Nanobody variants against a Bacteroidota chondroitin polymerase

The surface covered by the nanobody on this Bacteroidota chondroitin polymerase consisted of several loops, rich in charged residues, and a helical stretch bearing both hydrophobic and polar side chains. All structures were computational predictions, and all outcomes were calculated from their interfaces rather than measured.

Target sequence: MTASLIIATYNWPRALKLVLESALKQTVLPDEILIADDGSTSETKNLVEEFQQKTSLPIHHIWHEDDGFRLSEIRNKSIKAAKSDYIIQVDGDTVLHPDFVKNHLHLAETNTFLSGSRVLLSEEVSKIAEQEILIKFSPFSKGIKNRFNATYLPLLNVFRKPKNEPLEKLIFQVRGCNMSFWKKDLLEVNGYNEDIRGWGREDSEIALRLLKKGVGFKKIKNAAIQYHLHHKEAPKNQLPFNDQLLNEAKKMKAFTTRNGIEKL

Starting nanobody: EVQLVESGGGVVQPGGSLRLSCAASGFTFSPYQMSWVRQAPGKGPEWVSSITSFGDITLYADSVKGRFTISRDNSKNTLYLQMNSLRPEDTALYYCAKESGNRGIGFDYSSQGTLVTVSS

Computed backbone of the complex, before any changes:
């Protein structure tokens, strides 16, 4: 089983540096890294090139021009470019526990997608991490919010099965910054709905379509740990429109989107 | 440069109908979500309707559901709004809008608009 790690980013090279450092120190390395870059300036490109020179691990920079918040589109371009059987998806401000990739791969099941949780770092700890290139954290460190999420207990997941709950509940339990999928399953739903622009609901909408297709959802707890750097919240102007698109998708029988990886 | 030119406004009696058009140029039209927005005298902008790039999903404000129909013709780079059963409260300047490239900012309203007046 091969794995592609997709890291979404936009104009925050100091955070991306931490995520890349942590990705290169995984106990189980991915077979490739794809940087899903939603239109960053050249500072981000320069950082990616520095990392490409540091390692023999393939790192691909997938970039498009800055034309608004288009996370769905850049993720689709990266999924299409990925060469592995399995896709692990994170954000460019989520620093990875050393076993992050290992946990996703060990817990992977046929016809199932996964979502983990995140540990929230305080603003102060986040600034220190950026300045000092700090990628290791303890659940007992100052500035850790939601400390139970930081506790590493991977055996709690050994017998977890896909959740058996109504679709309407499941689609809000996913975290787009911590998900993994079989590439085959993503292609069968035609990836993310690119009509969703701006912050919010792209993760819920693809989860809805995967669940409609019959792909199971498994939540990971106390494994696949990531540490989320503090940042200002993105504007949520598009959330009402994205909620309406999600509600329309709930009504449709189809599990593919017309405006996805392929334009149908 | 992006250009959106609205037409089809006018004066109509309550219960009447109008069809608005928006001719688009200066960009590739088909991949964009398009919207109608209106601004009544002394009011802020109000979202009216949106249509996805392929036209397969249409969305409406509650105030216009069942009376207005948004559509698009991607071969003609044109957006439409069919307005039926018009009411005095529909009186406004109507704009079409392309989804904005600005992060955290909604649709671009740089066009002139077309005035719809519903009065007896």
């Amino acid at each position: 089983m091969t794995a592609s790690l997709i890291i979404a980013t936009y104009n925050w090279p100091r955070a991306l540096k931490l995520v890349l450092e942590s990705a290169l120190k995984q106990t189980v390395l991915p077979d490739e890294i794809l940087i899903a870059d939603d239109g960053s300036t050249s500072e981000t490109k320069n950082l990616v090139e520095e990392f490409q020179q540091k390692t023999s691990l393939p790192i691909h920079h997938i970039w498009h021009e800055d034309d608004g918040f288009r996370l769905s589109e850049i993720r689709n371009k990266s999924i299409k470019a990925a060469k592995s059987d399995y896709i692990i998806q994170v954000d460019g401000d989520t620093v990875l526990h050393p076993d992050f990739v290992k946990n996703h791969l060990h817990l992977a099941e046929t016809n199932t997608f996964l979502s983990g949780s995140r540990v929230l770092l305080s603003e102060e700890v986040s600034k220190i991490a950026e300045q000092e290139i700090l990628i290791k954290f303890s659940p007992f460190s100052k500035g850790i919010k939601n400390r139970f999420n930081a506790t590493y207990l991977p055996l709690l997941n050994v017998f977890r099965k896909p959740k058996n709950e109504p679709l309407e509940k499941l689609i809000f339990q996913v975290r787009g910054c911590n998900m993994s999928f079989w590439k085959k399953d993503l292609l069968e739903v035609n990836g993310y709905n690119e009509d969703i622009r701006g912050w919010g609901r792209e993760d819920s909408e693809i989860a809805l379509r995967l669940l409609k297709k019959g792909v199971g959802f498994k939540k990971i707890k106390n494994a696949a740990i990531q540490y989320h750097l503090h940042h200002k919240e993105a504007p949520k102007n598009q959330l009402p429109f994205n909620d309406q698109l999600l509600n329309e998708a709930k009504k449709m029988k189809a599990f593919t989107t017309r405006n996805g990886i392929e334009k149908l | 440069e992006v250009q959106l030119v609205e037409s089809g406004g006018g004066v109509v009696q309550p219960g009447g109908s109008l069809r608005l058009s928006c001719a688009a140029s200066g960009f590739t039209f088909s991949p964009y979500q398009m919207s109608w927005v209106r601004q009544a005298p002394g009011k802020g902008p109000e979202w009216v309707s949106s249509i996805t790039s392929f036209g397969d999903i249409t969305l409406y404000a509650d105030s216009v559901k069942g009376r207005f129909t948004i559509s698009r013709d991607n071969s003609k780079n044109t957006l439409y709004l069919q307005m039926n059963s018009l009411r005095p409260e529909d009186t406004a300047l109507y704009y079409c809008a392309k989804e904005s490239g600005n992060r955290g900012i909604g649709f671009d309203y740089s066009s002139q608009g077309t005035l719809v007046t519903v009065s007896s």

Residues were numbered sequentially along each chain, not by an antibody scheme. All mutations were in the binder, and each trial was built on and compared with the reference, the best design up to that point.

Trial 1, Phe54Trp, enlarged a CDR2 ring that lay against target Arg258, Asn259 and Lys263. The predicted effect was negative. The variant could not be placed reliably on the target, so a poor fit of the larger ring was only a possible cause.

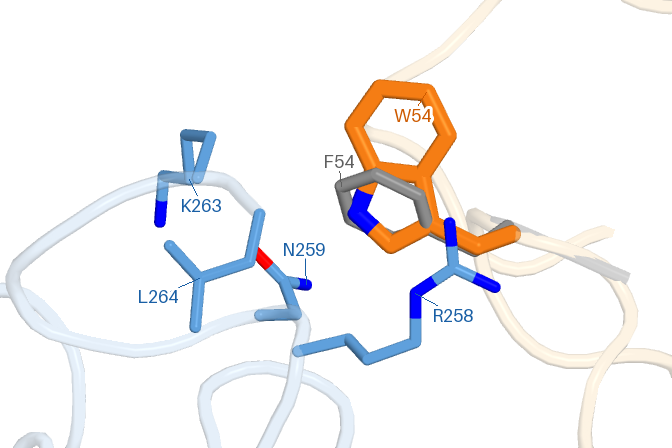
Phe54Trp near target Arg258, Asn259 and Lys263, with the old side chain gray, the new one orange and target residues blue. Each close-up shows one of several predicted models, with close polar atoms joined by dashes; the text counts only contacts that most of the models share.

Trial 2 made Asp56Tyr + Ile57Met in CDR2. Asp56 touched target Arg258 and sat near the like-charged Asp195, while Ile57 rested on Leu245 and Glu248 of the target helix. The calculation disfavored the pair. It yielded no dependable binding geometry, and neither mutation could be blamed alone.

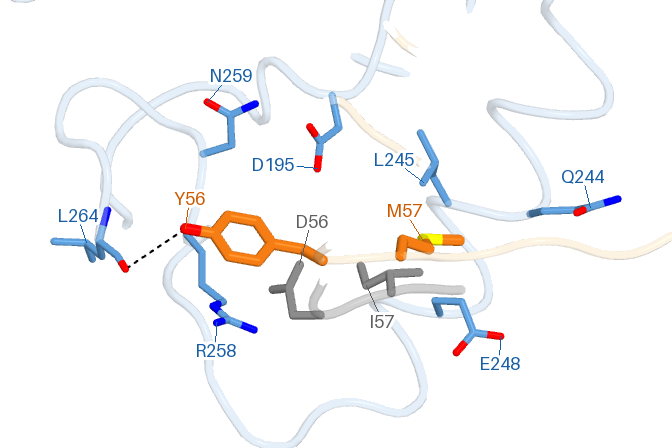
Asp56Tyr + Ile57Met with target Asp195, Leu245, Glu248 and Arg258.

In trial 3, Gly104Asp put an acid where glycine had grazed target Pro235 and Asn237. The variant was inferior by the score. Its placement was uncertain, but glycine's small size or backbone freedom may have mattered here.

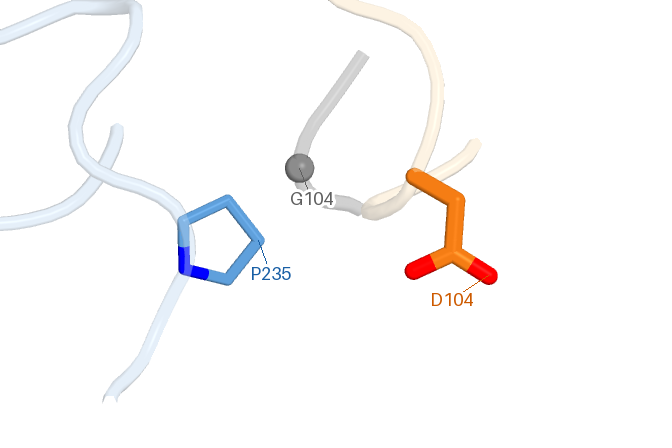
Gly104Asp beside target Pro235.

Trial 4, Phe54Gly + Gly104Glu, removed the ring lying on target Arg258, Asn259 and Lys263 and added a longer acid near target Pro235 and Asn237. The result was a predicted loss. No trustworthy contacts were available to explain it, although both variants with an acid at binder position 104 had now fared poorly.

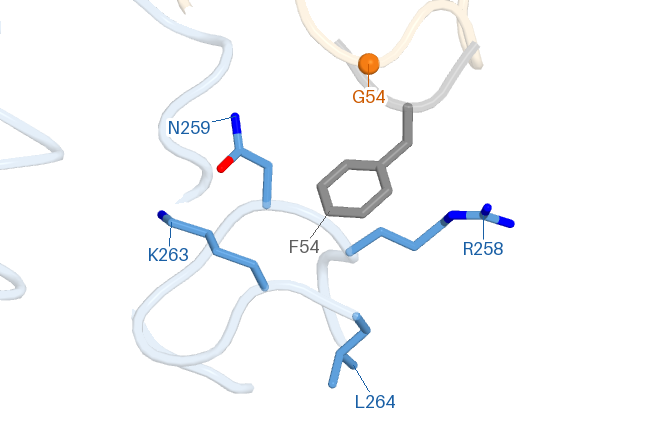
Phe54Gly with target Arg258, Asn259 and Lys263.

Ser100Leu + Gly106Tyr, in trial 5, enlarged two small residues that only brushed target Arg197 and Asn237, respectively. This combination was disfavored by the calculation. The modelled complex was too uncertain to show whether either larger side chain fitted.

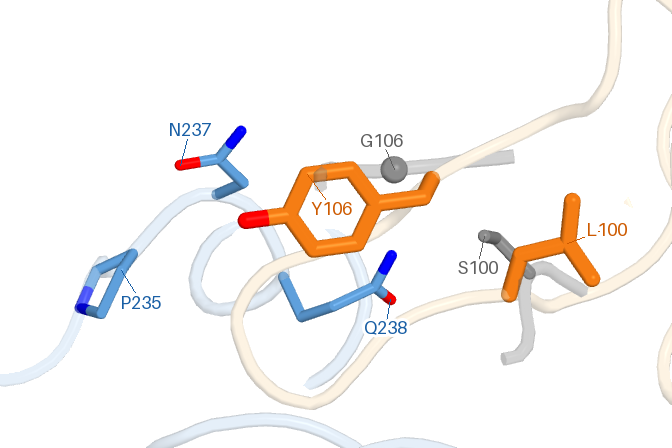
Ser100Leu + Gly106Tyr laid onto the earlier design's pose, with target Pro235, Asn237 and Gln238.

Trial 6 made Arg103Asn + Phe107Gln. Arg103 formed salt bridges with target Asp38 and Asp66, hydrogen-bonded to Tyr10 and the Asp38 backbone, and lay against Tyr10, Gly68 and Phe69. Binder Phe107 touched target Phe241. The predicted effect was negative, leaving the starting design as the reference. No reliable arrangement emerged, though losing the positive charge, the aromatic contact or both was a plausible cause.

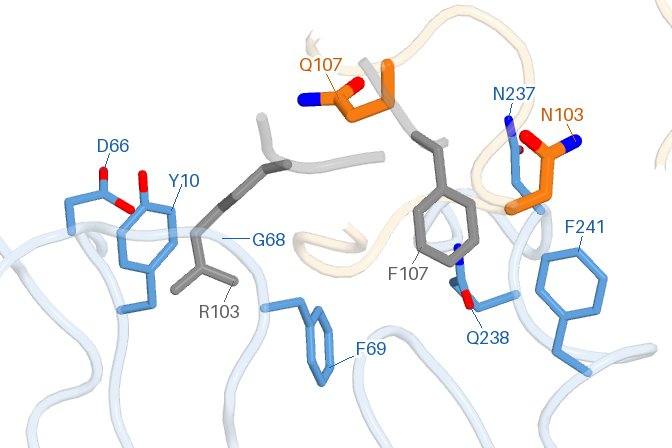
Arg103Asn + Phe107Gln laid onto the earlier design's pose, with target Tyr10, Asp66, Phe69 and Phe241.

In trial 7, Ile57Val shortened the side chain resting on target Leu245 and Glu248. The score was essentially unchanged, and the reference was kept. Valine preserved both contacts, suggesting that the extra carbon was dispensable, and binder Asn102 newly touched target Gly198 and Gln238.

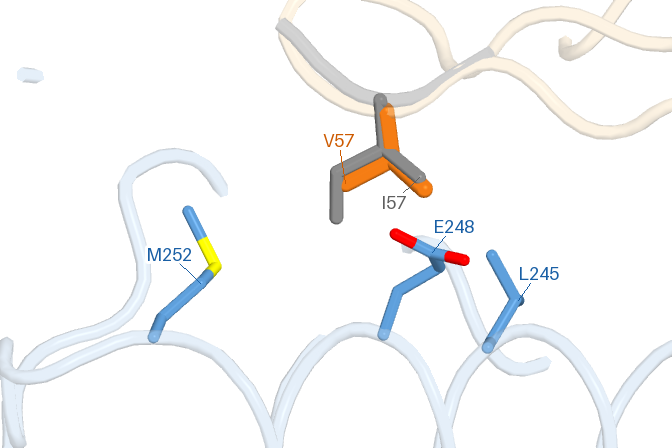
Ile57Val with target Leu245, Glu248 and Met252.

Trial 8 combined Gly101Ser + Gly106Phe. Gly101, in CDR3, shared a backbone hydrogen bond with target Gly68, and Gly106 scarcely reached target Asn237. The variant was superior by the score and became the reference. Ser101 kept the backbone bond and also touched and hydrogen-bonded to target Asp67, while Phe106 settled against target Gln238 and Phe241. Either the added polar bond or the burial of aromatic surface could have supplied the benefit.

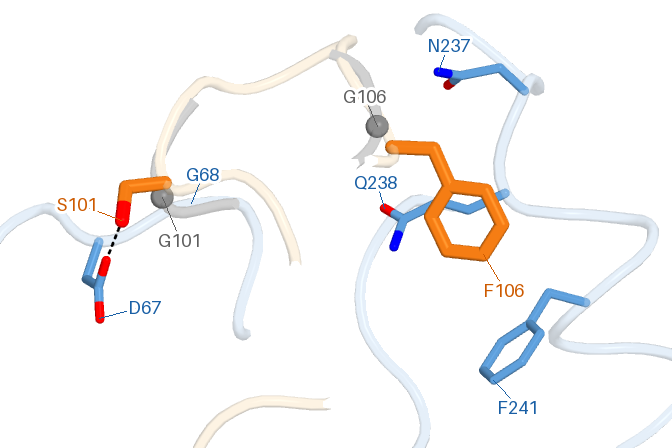
Gly101Ser + Gly106Phe with target Asp67, Gly68, Gln238 and Phe241.

Trial 9, Tyr32Lys, replaced a CDR1 tyrosine that touched and hydrogen-bonded to target Asp67. It gave a predicted gain and was carried forward. Lys32 formed a salt bridge with Asp67, and binder Ser53 gained hydrogen bonds to target Asp195. A positive charge probably complemented the acidic loop better than a neutral hydroxyl had.

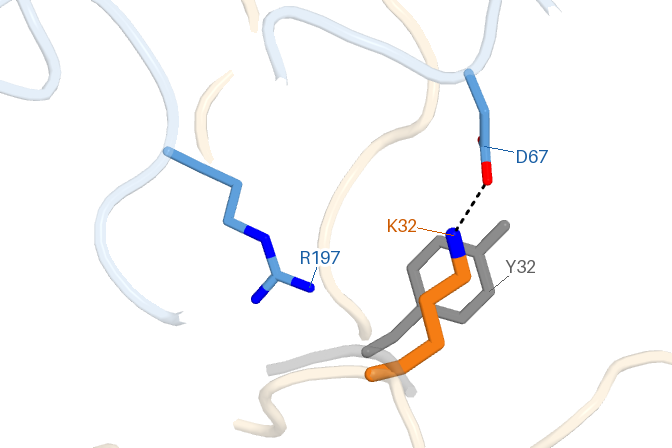
Tyr32Lys with target Asp67 and Arg197.

Trial 10 made Gln33Ile + Asp56Tyr. Gln33, in CDR1, hydrogen-bonded to the backbone of target Asp195 and touched Phe241, while binder Asp56 still lay on target Arg258, close to Asp195. The predicted gain was large, and both mutations entered the reference. Ile33 packed against target Arg197 and Phe241, and Tyr56 against target Arg258, Asn259 and Leu264. Binder Thr52 and Ser53 gained hydrogen bonds to target Asp195 and Arg197, respectively, while binder Phe54 lost its contacts. Better nonpolar packing and relief of charge repulsion were likely reasons, but the two mutations' shares were not separated. Tyr56 had also appeared in the disfavored trial 2, so its partner mutation or the surrounding sequence apparently mattered.

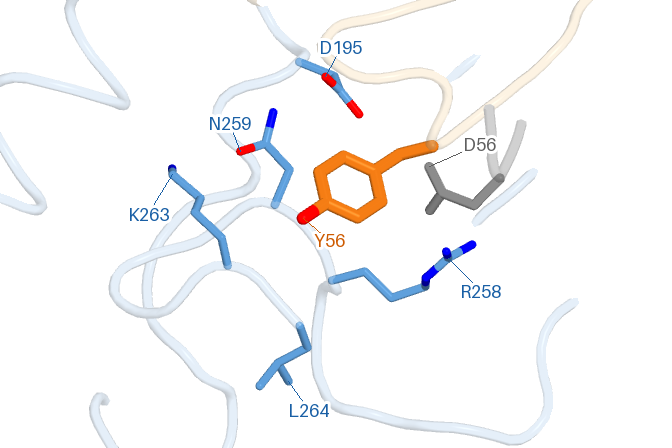
Asp56Tyr with target Asp195, Arg258, Asn259 and Leu264.

In trial 11, Tyr56Thr removed the ring covering target Arg258, Asn259 and Leu264. The variant was inferior by the score. Threonine kept the Arg258 contact and hydrogen-bonded to target Asp195 but no longer reached Asn259 or Leu264. Since both side chains were neutral, tyrosine's broad packing seemed to have value beyond removing a charge.

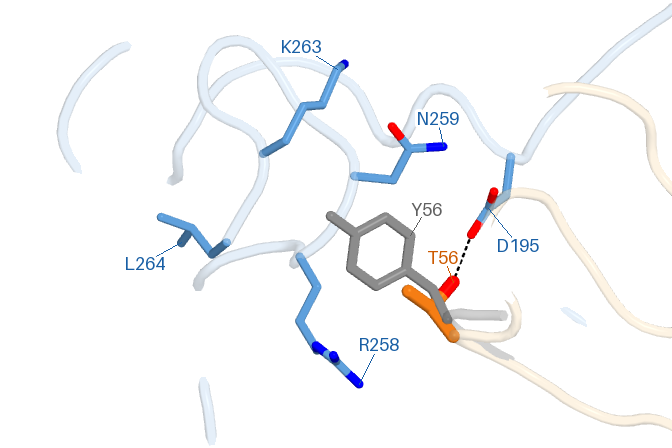
Tyr56Thr with target Asp195, Arg258, Asn259 and Leu264.

Trial 12 paired Ser53His + Leu59Ile in CDR2. Ser53 hydrogen-bonded to target Asp195 and Arg197, and Leu59 lay along target Phe241, Gln244 and Glu248. The calculation strongly disfavored the pair. His53 made only glancing contact, and Ile59 lost target Glu248. Binder Ile33, Thr52 and Tyr56 also lost interactions, although Phe54 regained target Lys263. Histidine may have been too bulky for the site, but its effect was not isolated.

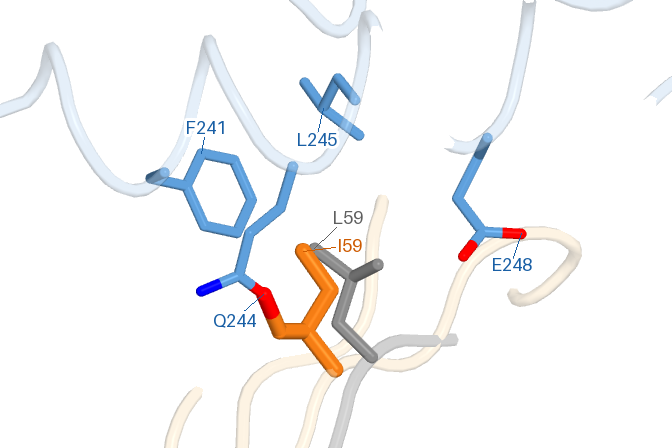
Leu59Ile with target Phe241, Gln244 and Glu248.

Arg103Trp, in trial 13, replaced the arginine that now formed a salt bridge with target Asp38, bonded to the Gly68 backbone and lay against Tyr10, Gly68 and Phe69. A large predicted loss followed. Tryptophan kept only Phe69 among these partners and reached target Ala234 and Pro235, while binder Thr52 and Ser53 lost their bonds to target Asp195. Aromatic bulk apparently could not replace arginine's charge and hydrogen bonding, a reading consistent with trial 6.

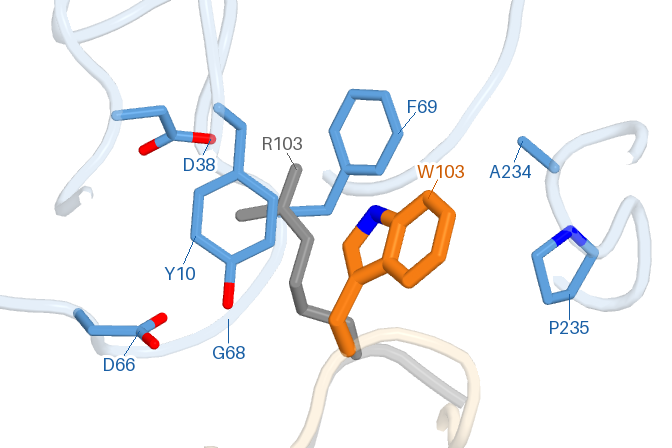
Arg103Trp with target Tyr10, Asp38, Phe69, Ala234 and Pro235.

Trial 14, Lys32His, altered the residue that formed the salt bridge with target Asp67. The predicted effect was strongly negative. Histidine hardly reached Asp67, and binder Ser53 lost its bond to target Arg197. Together with the tyrosine comparison, this suggested a preference for a long, positively charged side chain, whereas histidine is shorter and mostly neutral.

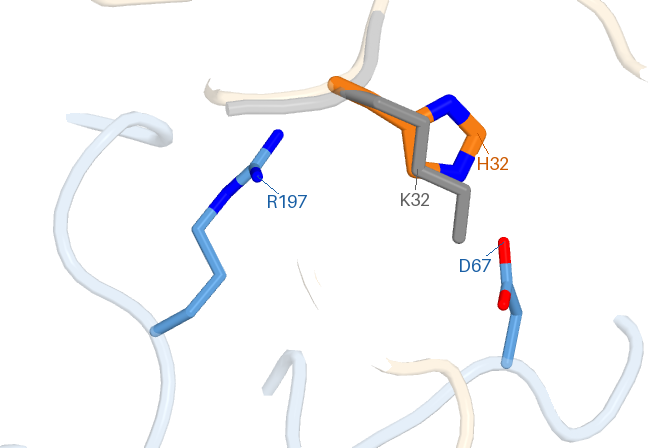
Lys32His with target Asp67 and Arg197.

Trial 15 made Pro31Arg + Ile105Arg. The backbone of Pro31, in CDR1, hydrogen-bonded to target Arg197, and Ile105 lightly touched target Asn237. The predicted effect was about neutral, and the reference stood. Arg31 kept the backbone bond and formed a salt bridge with target Glu73 but approached the like-charged target Arg70, while binder Arg105 remained peripheral. Binder Phe54 and Arg103 gained contacts as Thr52 and Ser53 lost their bonds to target Asp195, so opposing changes may have cancelled.

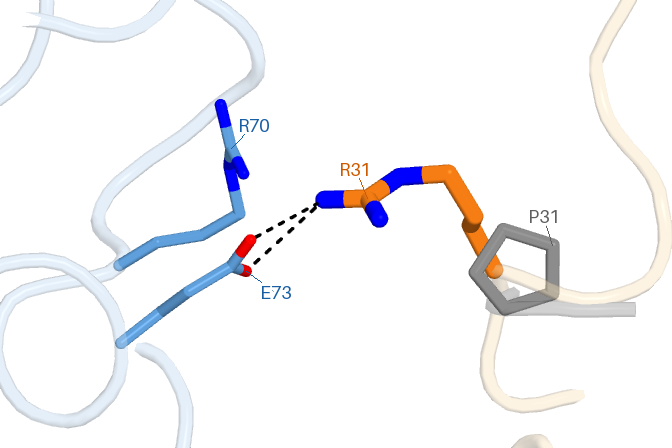
Pro31Arg with target Arg70 and Glu73.

In trial 16, Ser53Lys lengthened the small residue bonded to target Asp195 and Arg197. The variant was far inferior by the score. Lysine only skimmed these residues and formed no salt bridge with Asp195. Binder Pro31 and Ile33 lost their hold on target Arg197, and Thr52 its bond to target Asp195, although binder Phe54 regained some contacts. As with histidine, a larger side chain probably disturbed a closely fitted polar network.

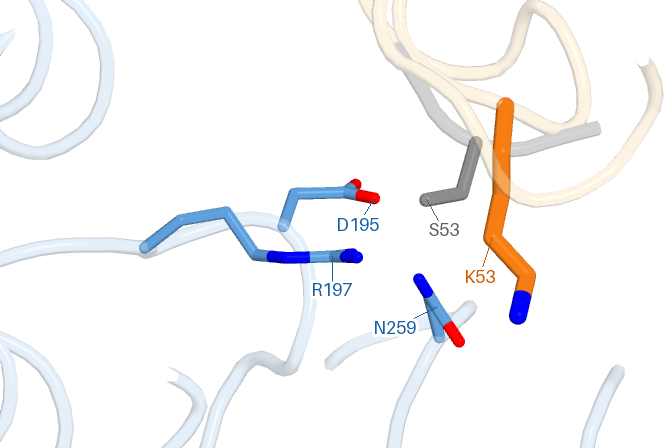
Ser53Lys with target Asp195, Arg197 and Asn259.

The best design overall was that of trial 10, carrying Tyr32Lys + Gln33Ile + Asp56Tyr + Gly101Ser + Gly106Phe. It was far superior to the start by the score, and its interface was predicted with confidence.

Final nanobody: EVQLVESGGGVVQPGGSLRLSCAASGFTFSPKIMSWVRQAPGKGPEWVSSITSFGYITLYADSVKGRFTISRDNSKNTLYLQMNSLRPEDTALYYCAKESSNRGIFFDYSSQGTLVTVSS

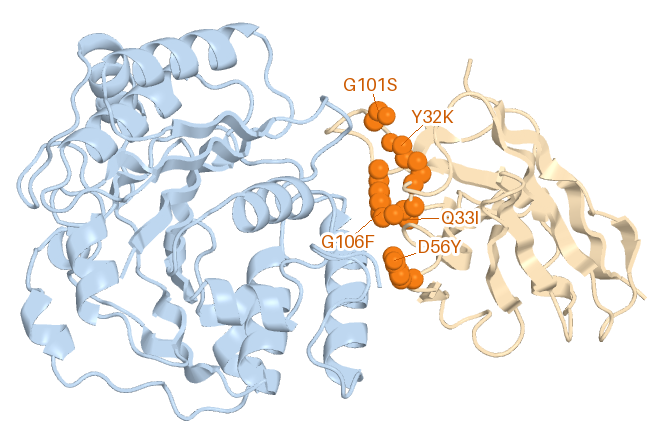
The whole final complex, with the target pale blue, the binder pale orange and side chains that differ from the start as orange spheres.

The predictions favored a binder that met the target's acidic loops with long, positive side chains, Lys32 for target Asp67 and Arg103 for target Asp38. They also favored a small hydrogen-bonding residue at binder position 53, facing target Asp195 and Arg197, and tyrosine at position 56 across target Arg258, Asn259 and Leu264. Hydrophobic binder residues Ile33, Leu59 and Phe106 surrounded target Phe241, and binder Ser101 bonded to target Asp67, though these positions were tested only in paired mutations. Binder position 57 tolerated isoleucine or valine. The calculation disfavored bulk at position 53, loss of positive charge at 32 or 103 and, in the starting background and with less structural certainty, variants that replaced Phe54 or put an acid at 104.